# Editing a nanobody against a bacterial cupin protein

The target is a bacterial cupin type-2 domain-containing protein, from a family known for its small β-barrel fold. The binding site lies near the start of its chain and takes in the N-terminal tail, a short helix, a β-strand and the adjoining loops.

Target sequence: MPHVFTAAHAARLPSMSGRISVDIFRHGSLDVRWYAPFGMDNQTPHDRDEVYVVASGEGHFRCEGELTPCRAGDLIFAPAGSEHRFEDFSADFGAWMILCGPKGGEAP

Starting nanobody: QVQLVESGGGLVRTGGSLRLSCAASGSGSDFINFKWYRQAPGLQREWIATIYLGGDVDYASSVEGRFTGSRENEETVYLYLNNLEPEDTAVYYCEVLDFSRAEFYWGQGTQVTVSS

Backbone model:
Amino acid sequence: MPHVFTAAHAARLPSMSGRISVDIFRHGSLDVRWYAPFGMDNQTPHDRDEVYVVASGEGHFRCEGELTPCRAGDLIFAPAGSEHRFEDFSADFGAWMILCGPKGGEAP
Amino acid sequence: QVQLVESGGGLVRTGGSLRLSCAASGSGSDFINFKWYRQAPGLQREWIATIYLGGDVDYASSVEGRFTGSRENEETVYLYLNNLEPEDTAVYYCEVLDFSRAEFYWGQGTQVTVSS
């Protein structure tokens, strides 16, 4: 069982128009995917808290109307239920996408 | 060279049970997710279960509660088919994601036939 999942291998996984993520592993509430949008990022809100770690490229992250630039190495948090998407991203943009925690997000 | 082999199919009566097996092999492979599909004659292939690397299993609503997936190790998964009905008659296929090769592989299928 691999303990290291490289971005180089993940970037080569097949993807289709309208499918911008590929499942990598799941362990309890931890759900890890590779996220590589192309064209327009048409994702809809997820019901769990999300973390992105940008592995390659650059772009902008829109969350609840606010637009922030992002690039490889950046960590991004999107709360459960938030409307968010990547915009103006480079062709090589790719990120680890991690969903974790309960439906509806963590309570304060 | 990756090989993926399903087995365990057969003829059973309504209400019966079967255990399907899926075994993957390949030098240097990192097998992570296995998926089970089935295809009845004249119908499109139907996703029925995903068995994740950590052993968690997602099921299609059509089989939830009757079918159980499990994982023996990185290379081998099972699908337990319980309370079978004639509508479950199909060829059952296994798919595996090999992360190191960034490819999906399919087996040849195993026939399940449920008689009344």

All structures and binding effects here are model predictions, so experiments might tell a different story. Each design edits the current lead, initially the starting nanobody, and is compared with it.

## 1. p.Glu103Arg

Glu103, in the binder's CDR3 loop, has no lasting contact with the target. Reversing its charge is predicted to improve binding, and this design becomes the current lead. Arginine finds no steady partner either, so direct contacts do not explain the gain.

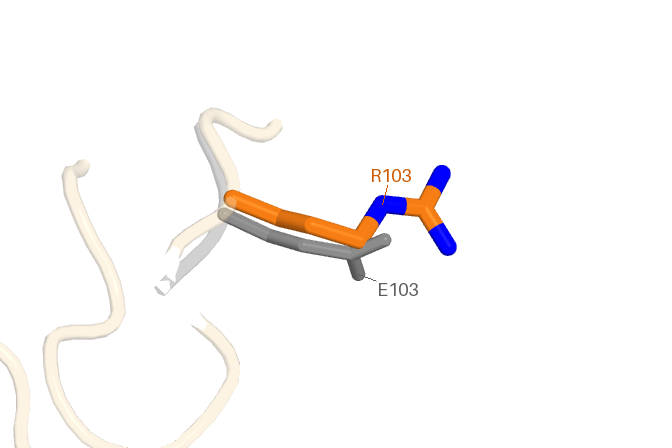
The p.Glu103Arg edit, with the old side chain gray and the new one orange; target residues are blue in close-ups, though none is near enough to appear here. In every panel, a dashed line is a polar contact in that particular model; a bond that most other predictions lack is treated as absent in the text.

## 2. p.Gly54Gln/p.Phe99Leu

Gly54 in CDR2 only grazes the target's Arg26 and His27, while Phe99 in CDR3 nestles among target residues Phe5, His9, Ala10, Leu13 and Ile24. The pair of edits is predicted to weaken binding severely and is dropped. No reliable bound arrangement emerges. Leucine may underfill the largely hydrophobic pocket, or glutamine may crowd CDR2, but this design cannot separate the two.

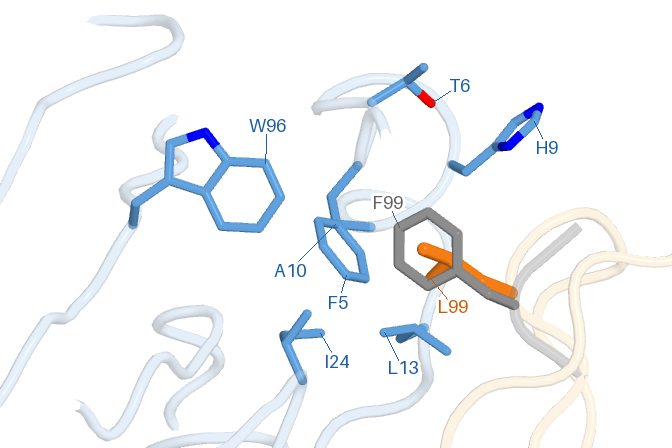
The p.Phe99Leu edit among target residues including Phe5, His9, Leu13 and Ile24.

## 3. p.Asp56Gly/p.Asp58Phe

In CDR2, Asp56 hydrogen-bonds to the backbone of target Gly28, and Asp58 forms a salt bridge with target Arg26. With both replaced, the nanobody is predicted to bind worse, so the current lead stands. Gly56 makes no lasting contact, and Phe58 simply rests against Arg26. Lost polar contacts, a looser loop or the ring's bulk could each contribute.

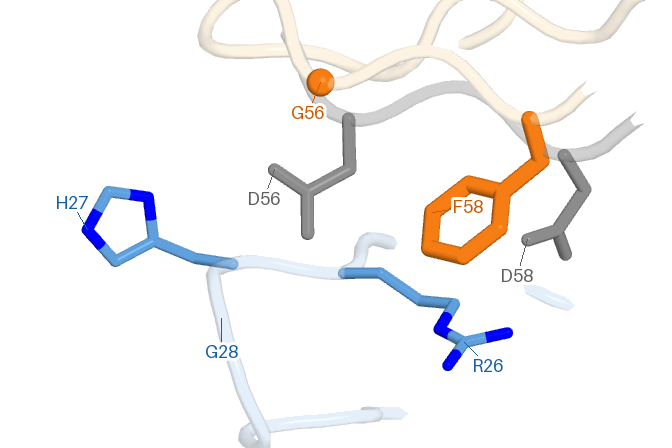
The p.Asp56Gly/p.Asp58Phe edits beside target Arg26, His27 and Gly28.

## 4. p.Phe99Lys

Lysine replaces the CDR3 ring lodged between the target's helix and its Phe5 and Ile24. The predicted effect is strongly negative, and phenylalanine stays. The complex cannot be modelled with confidence. A flexible, charged chain is probably a poor substitute for a broad ring in such nonpolar surroundings.

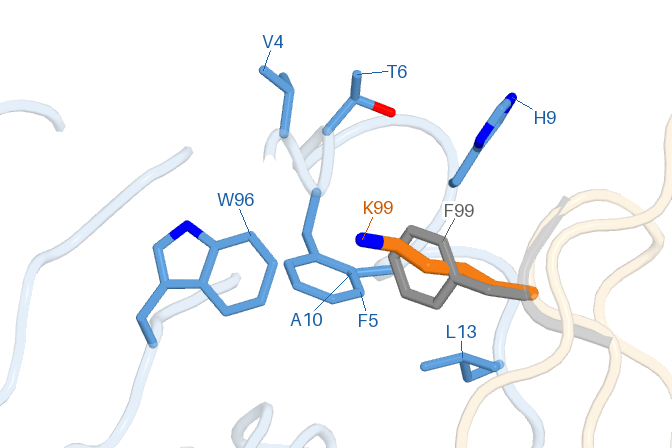
The p.Phe99Lys variant laid onto the earlier design's pose, near target Phe5, His9, Ala10 and Leu13.

## 5. p.Leu53Tyr/p.Ala102Asp

Leu53 in CDR2 lies against target Met1, and Ala102 in CDR3 against target Arg12 and Leu13. Together, these edits are predicted to destabilize the complex greatly, and neither is kept. The binder's placement is too uncertain to reveal new contacts. Tyrosine may be too large, or aspartate may pay for shedding water beside Leu13, despite the nearby arginine.

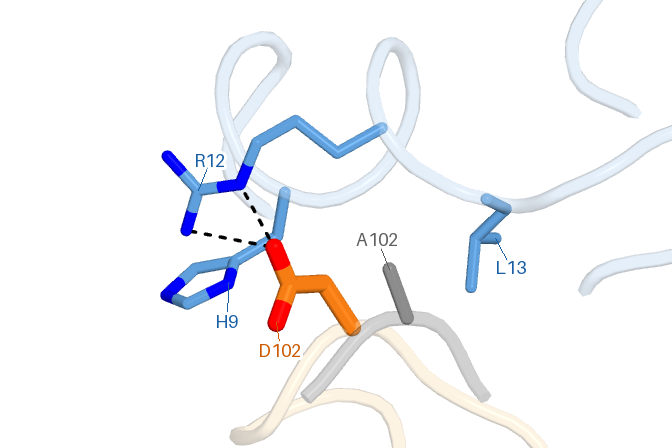
The p.Ala102Asp edit next to target His9, Arg12 and Leu13.

## 6. p.Tyr52Met

Tyr52 in CDR2 leans on the target's Arg26. Methionine here is predicted to impair binding, so the current lead keeps its tyrosine. The new side chain still reaches Arg26, which suggests that contact alone is not enough. An aromatic ring can offer arginine's flat, charged end a face that methionine lacks.

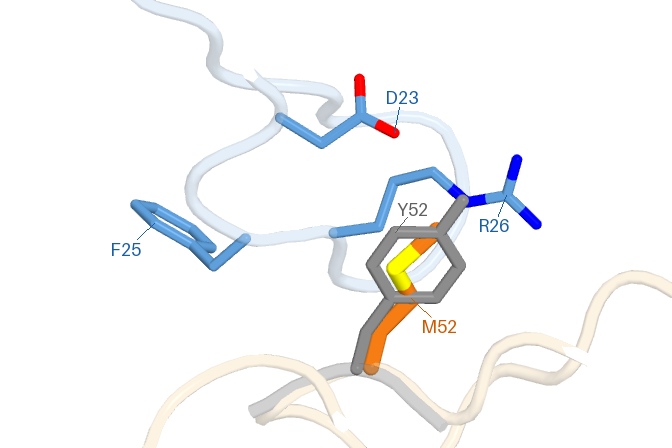
The p.Tyr52Met edit with target Asp23, Phe25 and Arg26.

## 7. p.Leu97Ile

Leu97 in CDR3 makes a hydrophobic contact with target Leu13. Its isomer isoleucine is predicted to weaken binding and is set aside. Ile97 scarcely reaches Leu13, and a new hydrogen bond from binder Glu74 to target His3 does not make up the difference. Branching closer to the backbone probably gives the wrong shape for this spot.

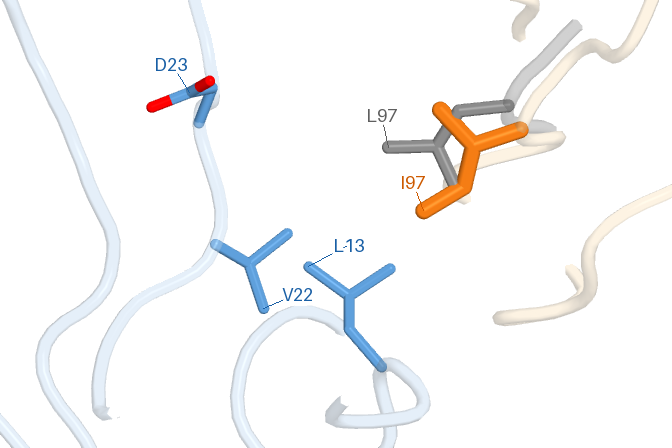
The p.Leu97Ile edit near target Leu13, Val22 and Asp23.

## 8. p.Tyr52Asp/p.Asp56Thr

These CDR2 edits replace the ring against target Arg26 and the aspartate bonded to the backbone of target Gly28. The predicted effect is negative, leaving the current lead unchanged. Asp52 still touches Arg26, Thr56 only brushes Arg26 and Gly28, and binder Ile32 loses contact with target Ile24. An opposite charge may be no substitute for the ring, although either edit could be responsible.

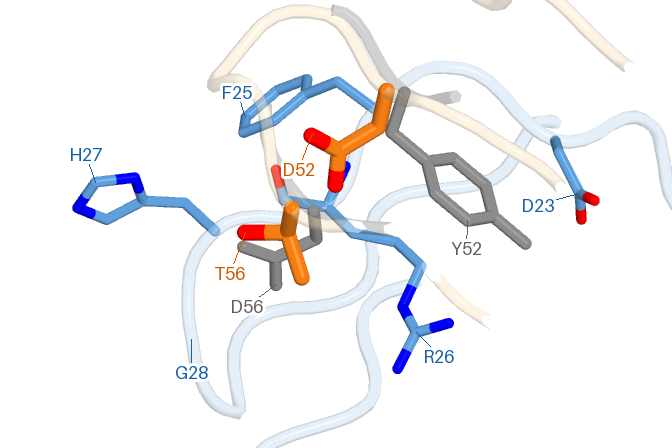
The p.Tyr52Asp/p.Asp56Thr edits alongside target Asp23, Phe25, Arg26, His27 and Gly28.

## 9. p.Leu97Gln

Polar glutamine takes the place of the CDR3 leucine that meets target Leu13. This design is predicted to bind worse and is not pursued. Gln97 trades that contact for a hydrogen bond to the backbone of target Asp23. As with isoleucine, the likely cost is a poorer fit against Leu13, and a hydrogen bond gains little if it merely replaces one to water.

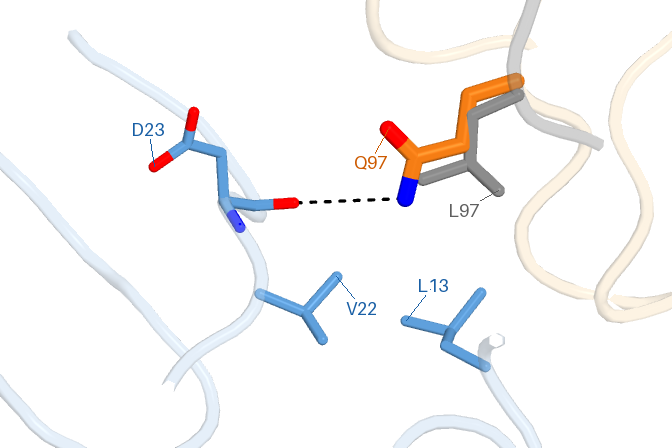
The p.Leu97Gln edit with target Leu13, Val22 and Asp23.

## 10. p.Phe99Leu

Leucine now replaces binder Phe99 with no accompanying edit, in the pocket lined by target Phe5, His9, Ala10, Leu13 and Ile24. The swap is predicted to impair binding sharply and is rejected. Again there is no trustworthy model of the complex. This edit alone could account for design 2, and it suggests that the pocket needs the ring's size and shape as well as its hydrophobicity.

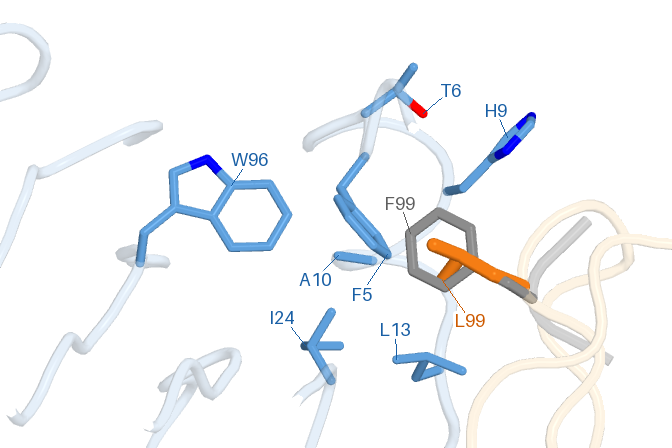
The lone p.Phe99Leu edit amid target Phe5, His9, Ala10, Leu13 and Ile24.

## 11. p.Ser100Tyr

Ser100 in CDR3 is just within reach of His9 and Arg12 on the target's helix. Tyrosine is predicted to strengthen binding and joins Arg103 in the current lead. It settles against His9 and makes a backbone hydrogen bond with Arg12. The larger side chain probably covers helix surface that serine leaves exposed.

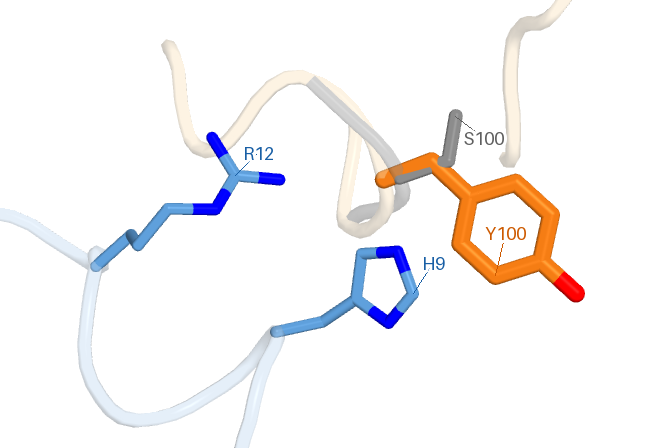
The p.Ser100Tyr edit beside target His9 and Arg12.

## 12. p.Asp58Thr

Threonine replaces the CDR2 aspartate that forms a salt bridge with target Arg26. Predicted binding is essentially unchanged, and the current lead retains Asp58. Thr58 stays in contact with Arg26, which binder Asp56 now touches too. Binder Lys35 exchanges an awkward proximity to target Arg19 for a salt bridge with target Asp23, while binder Phe99 loses touch with target Leu13. The original bridge appears dispensable, perhaps because these shifts offset its loss.

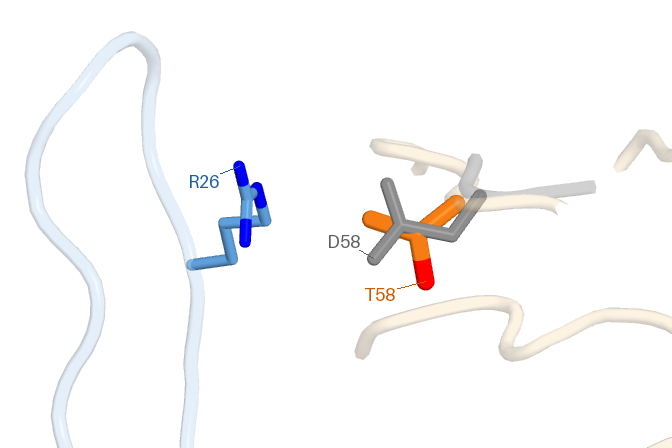
The p.Asp58Thr edit next to target Arg26.

## 13. p.Ile32Gln

Ile32 in CDR1 sits against the target's Phe5 and Ile24. Glutamine is predicted to destabilize the complex markedly, so isoleucine remains. Gln32 only skims target Pro2 and Ile24. Binder Asp56 also loses its bond to target Gly28, although binder Lys35 gains a salt bridge with target Asp23. A polar amide seems ill suited to this hydrophobic patch.

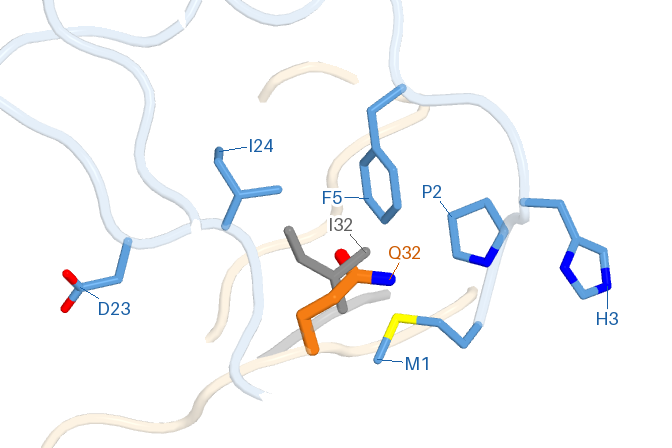
The p.Ile32Gln edit among target residues including Pro2, Phe5 and Ile24.

## 14. p.Tyr52Gly

Glycine removes the whole side chain of binder Tyr52, which in the current lead touches target Phe25 and Arg26. The design is predicted to bind far worse and is discarded. It yields no convincing bound structure. Methionine's milder penalty suggests that filling this space matters, and glycine may also make CDR2 too flexible.

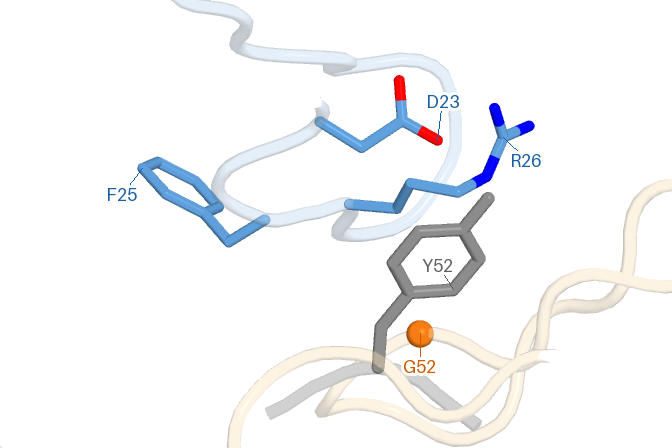
The p.Tyr52Gly edit near target Asp23, Phe25 and Arg26.

## 15. p.Asp30Leu

Asp30 in CDR1 hydrogen-bonds to His3 in the target's N-terminal tail. Leucine is predicted to stabilize the complex and is carried forward. It gives up that bond to lie against target Pro2 and Phe5, while binder Ile32 loses its own contact with Phe5. In CDR2, Tyr52 gains a hydrogen bond to target Arg26, Asp56 touches the same arginine, and Leu53 meets target Phe25. Better hydrophobic coverage of the tail is a plausible cause, possibly helped by these adjustments.

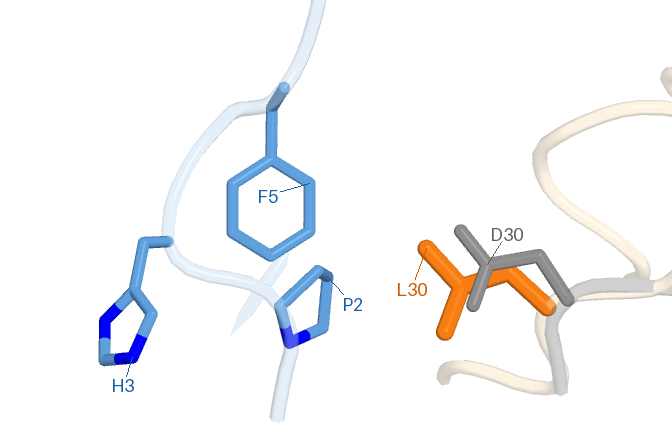
The p.Asp30Leu edit with target Pro2, His3 and Phe5.

## 16. p.Asp56Ser/p.Asp98Asn

Asp56 in CDR2 now rests on target Arg26, and Asp98 in CDR3 has only a glancing contact with target Leu13. Neutralizing both is predicted to improve binding, and the current lead takes on the pair. Ser56 and Asn98 keep much the same contacts, while binder Leu97 gains one with target Pro14. That contact or the reduced negative charge may help, but neither edit can be credited alone.

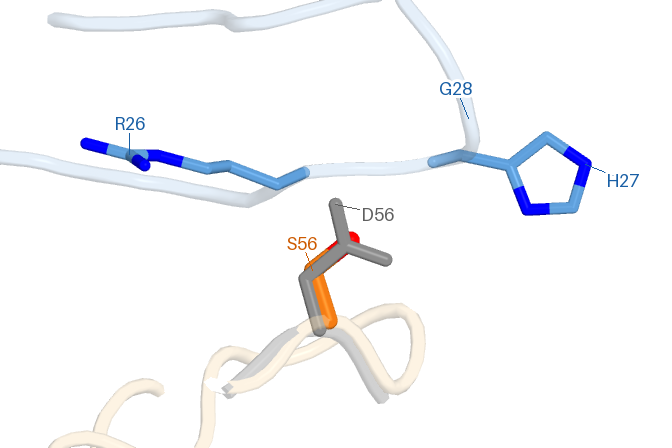
The p.Asp56Ser edit beside target Arg26, His27 and Gly28.

## The final nanobody

The best design overall is design 16, which carries p.Asp30Leu/p.Asp56Ser/p.Asp98Asn/p.Ser100Tyr/p.Glu103Arg. It is predicted to bind far better than the starting nanobody, with a confidently modelled interface.

Final sequence: QVQLVESGGGLVRTGGSLRLSCAASGSGSLFINFKWYRQAPGLQREWIATIYLGGSVDYASSVEGRFTGSRENEETVYLYLNNLEPEDTAVYYCEVLNFYRARFYWGQGTQVTVSS

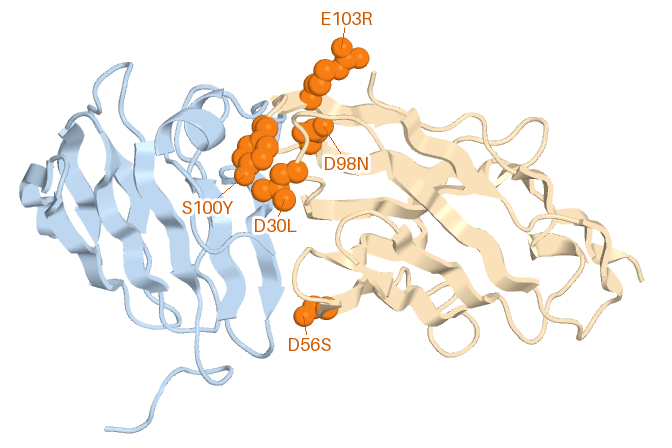
The final complex, with the target pale blue, the binder pale orange and the side chains that differ from the start as orange spheres.

## What this target wants from a binder

The predictions favor well-fitted hydrophobic and aromatic side chains. On the binder, Phe99 fills the pocket beside the target's helix, Leu97 meets target Leu13, and Tyr100 covers target His9. In CDR1, nonpolar Leu30 and Ile32 suit the patch formed by target Pro2, Phe5 and Ile24.

Around target Arg26, the preferred residue at binder position 52 is tyrosine. Negative charge there seems optional: binder position 58 tolerates threonine, and Ser56 is favored when paired with Asn98. Binder Arg103 is also favored, for no reason the contacts reveal.

The models argue against leucine or lysine at binder position 99, polar glutamine at 32 or 97, isoleucine at 97, and loss of the ring at 52. They also disfavor Tyr53 with Asp102, and Gly56 with Phe58, though only as pairs. Above all, they favor preserving the snug nonpolar fit, since new hydrogen bonds and salt bridges do not rescue the designs that give it up at positions 32 and 97.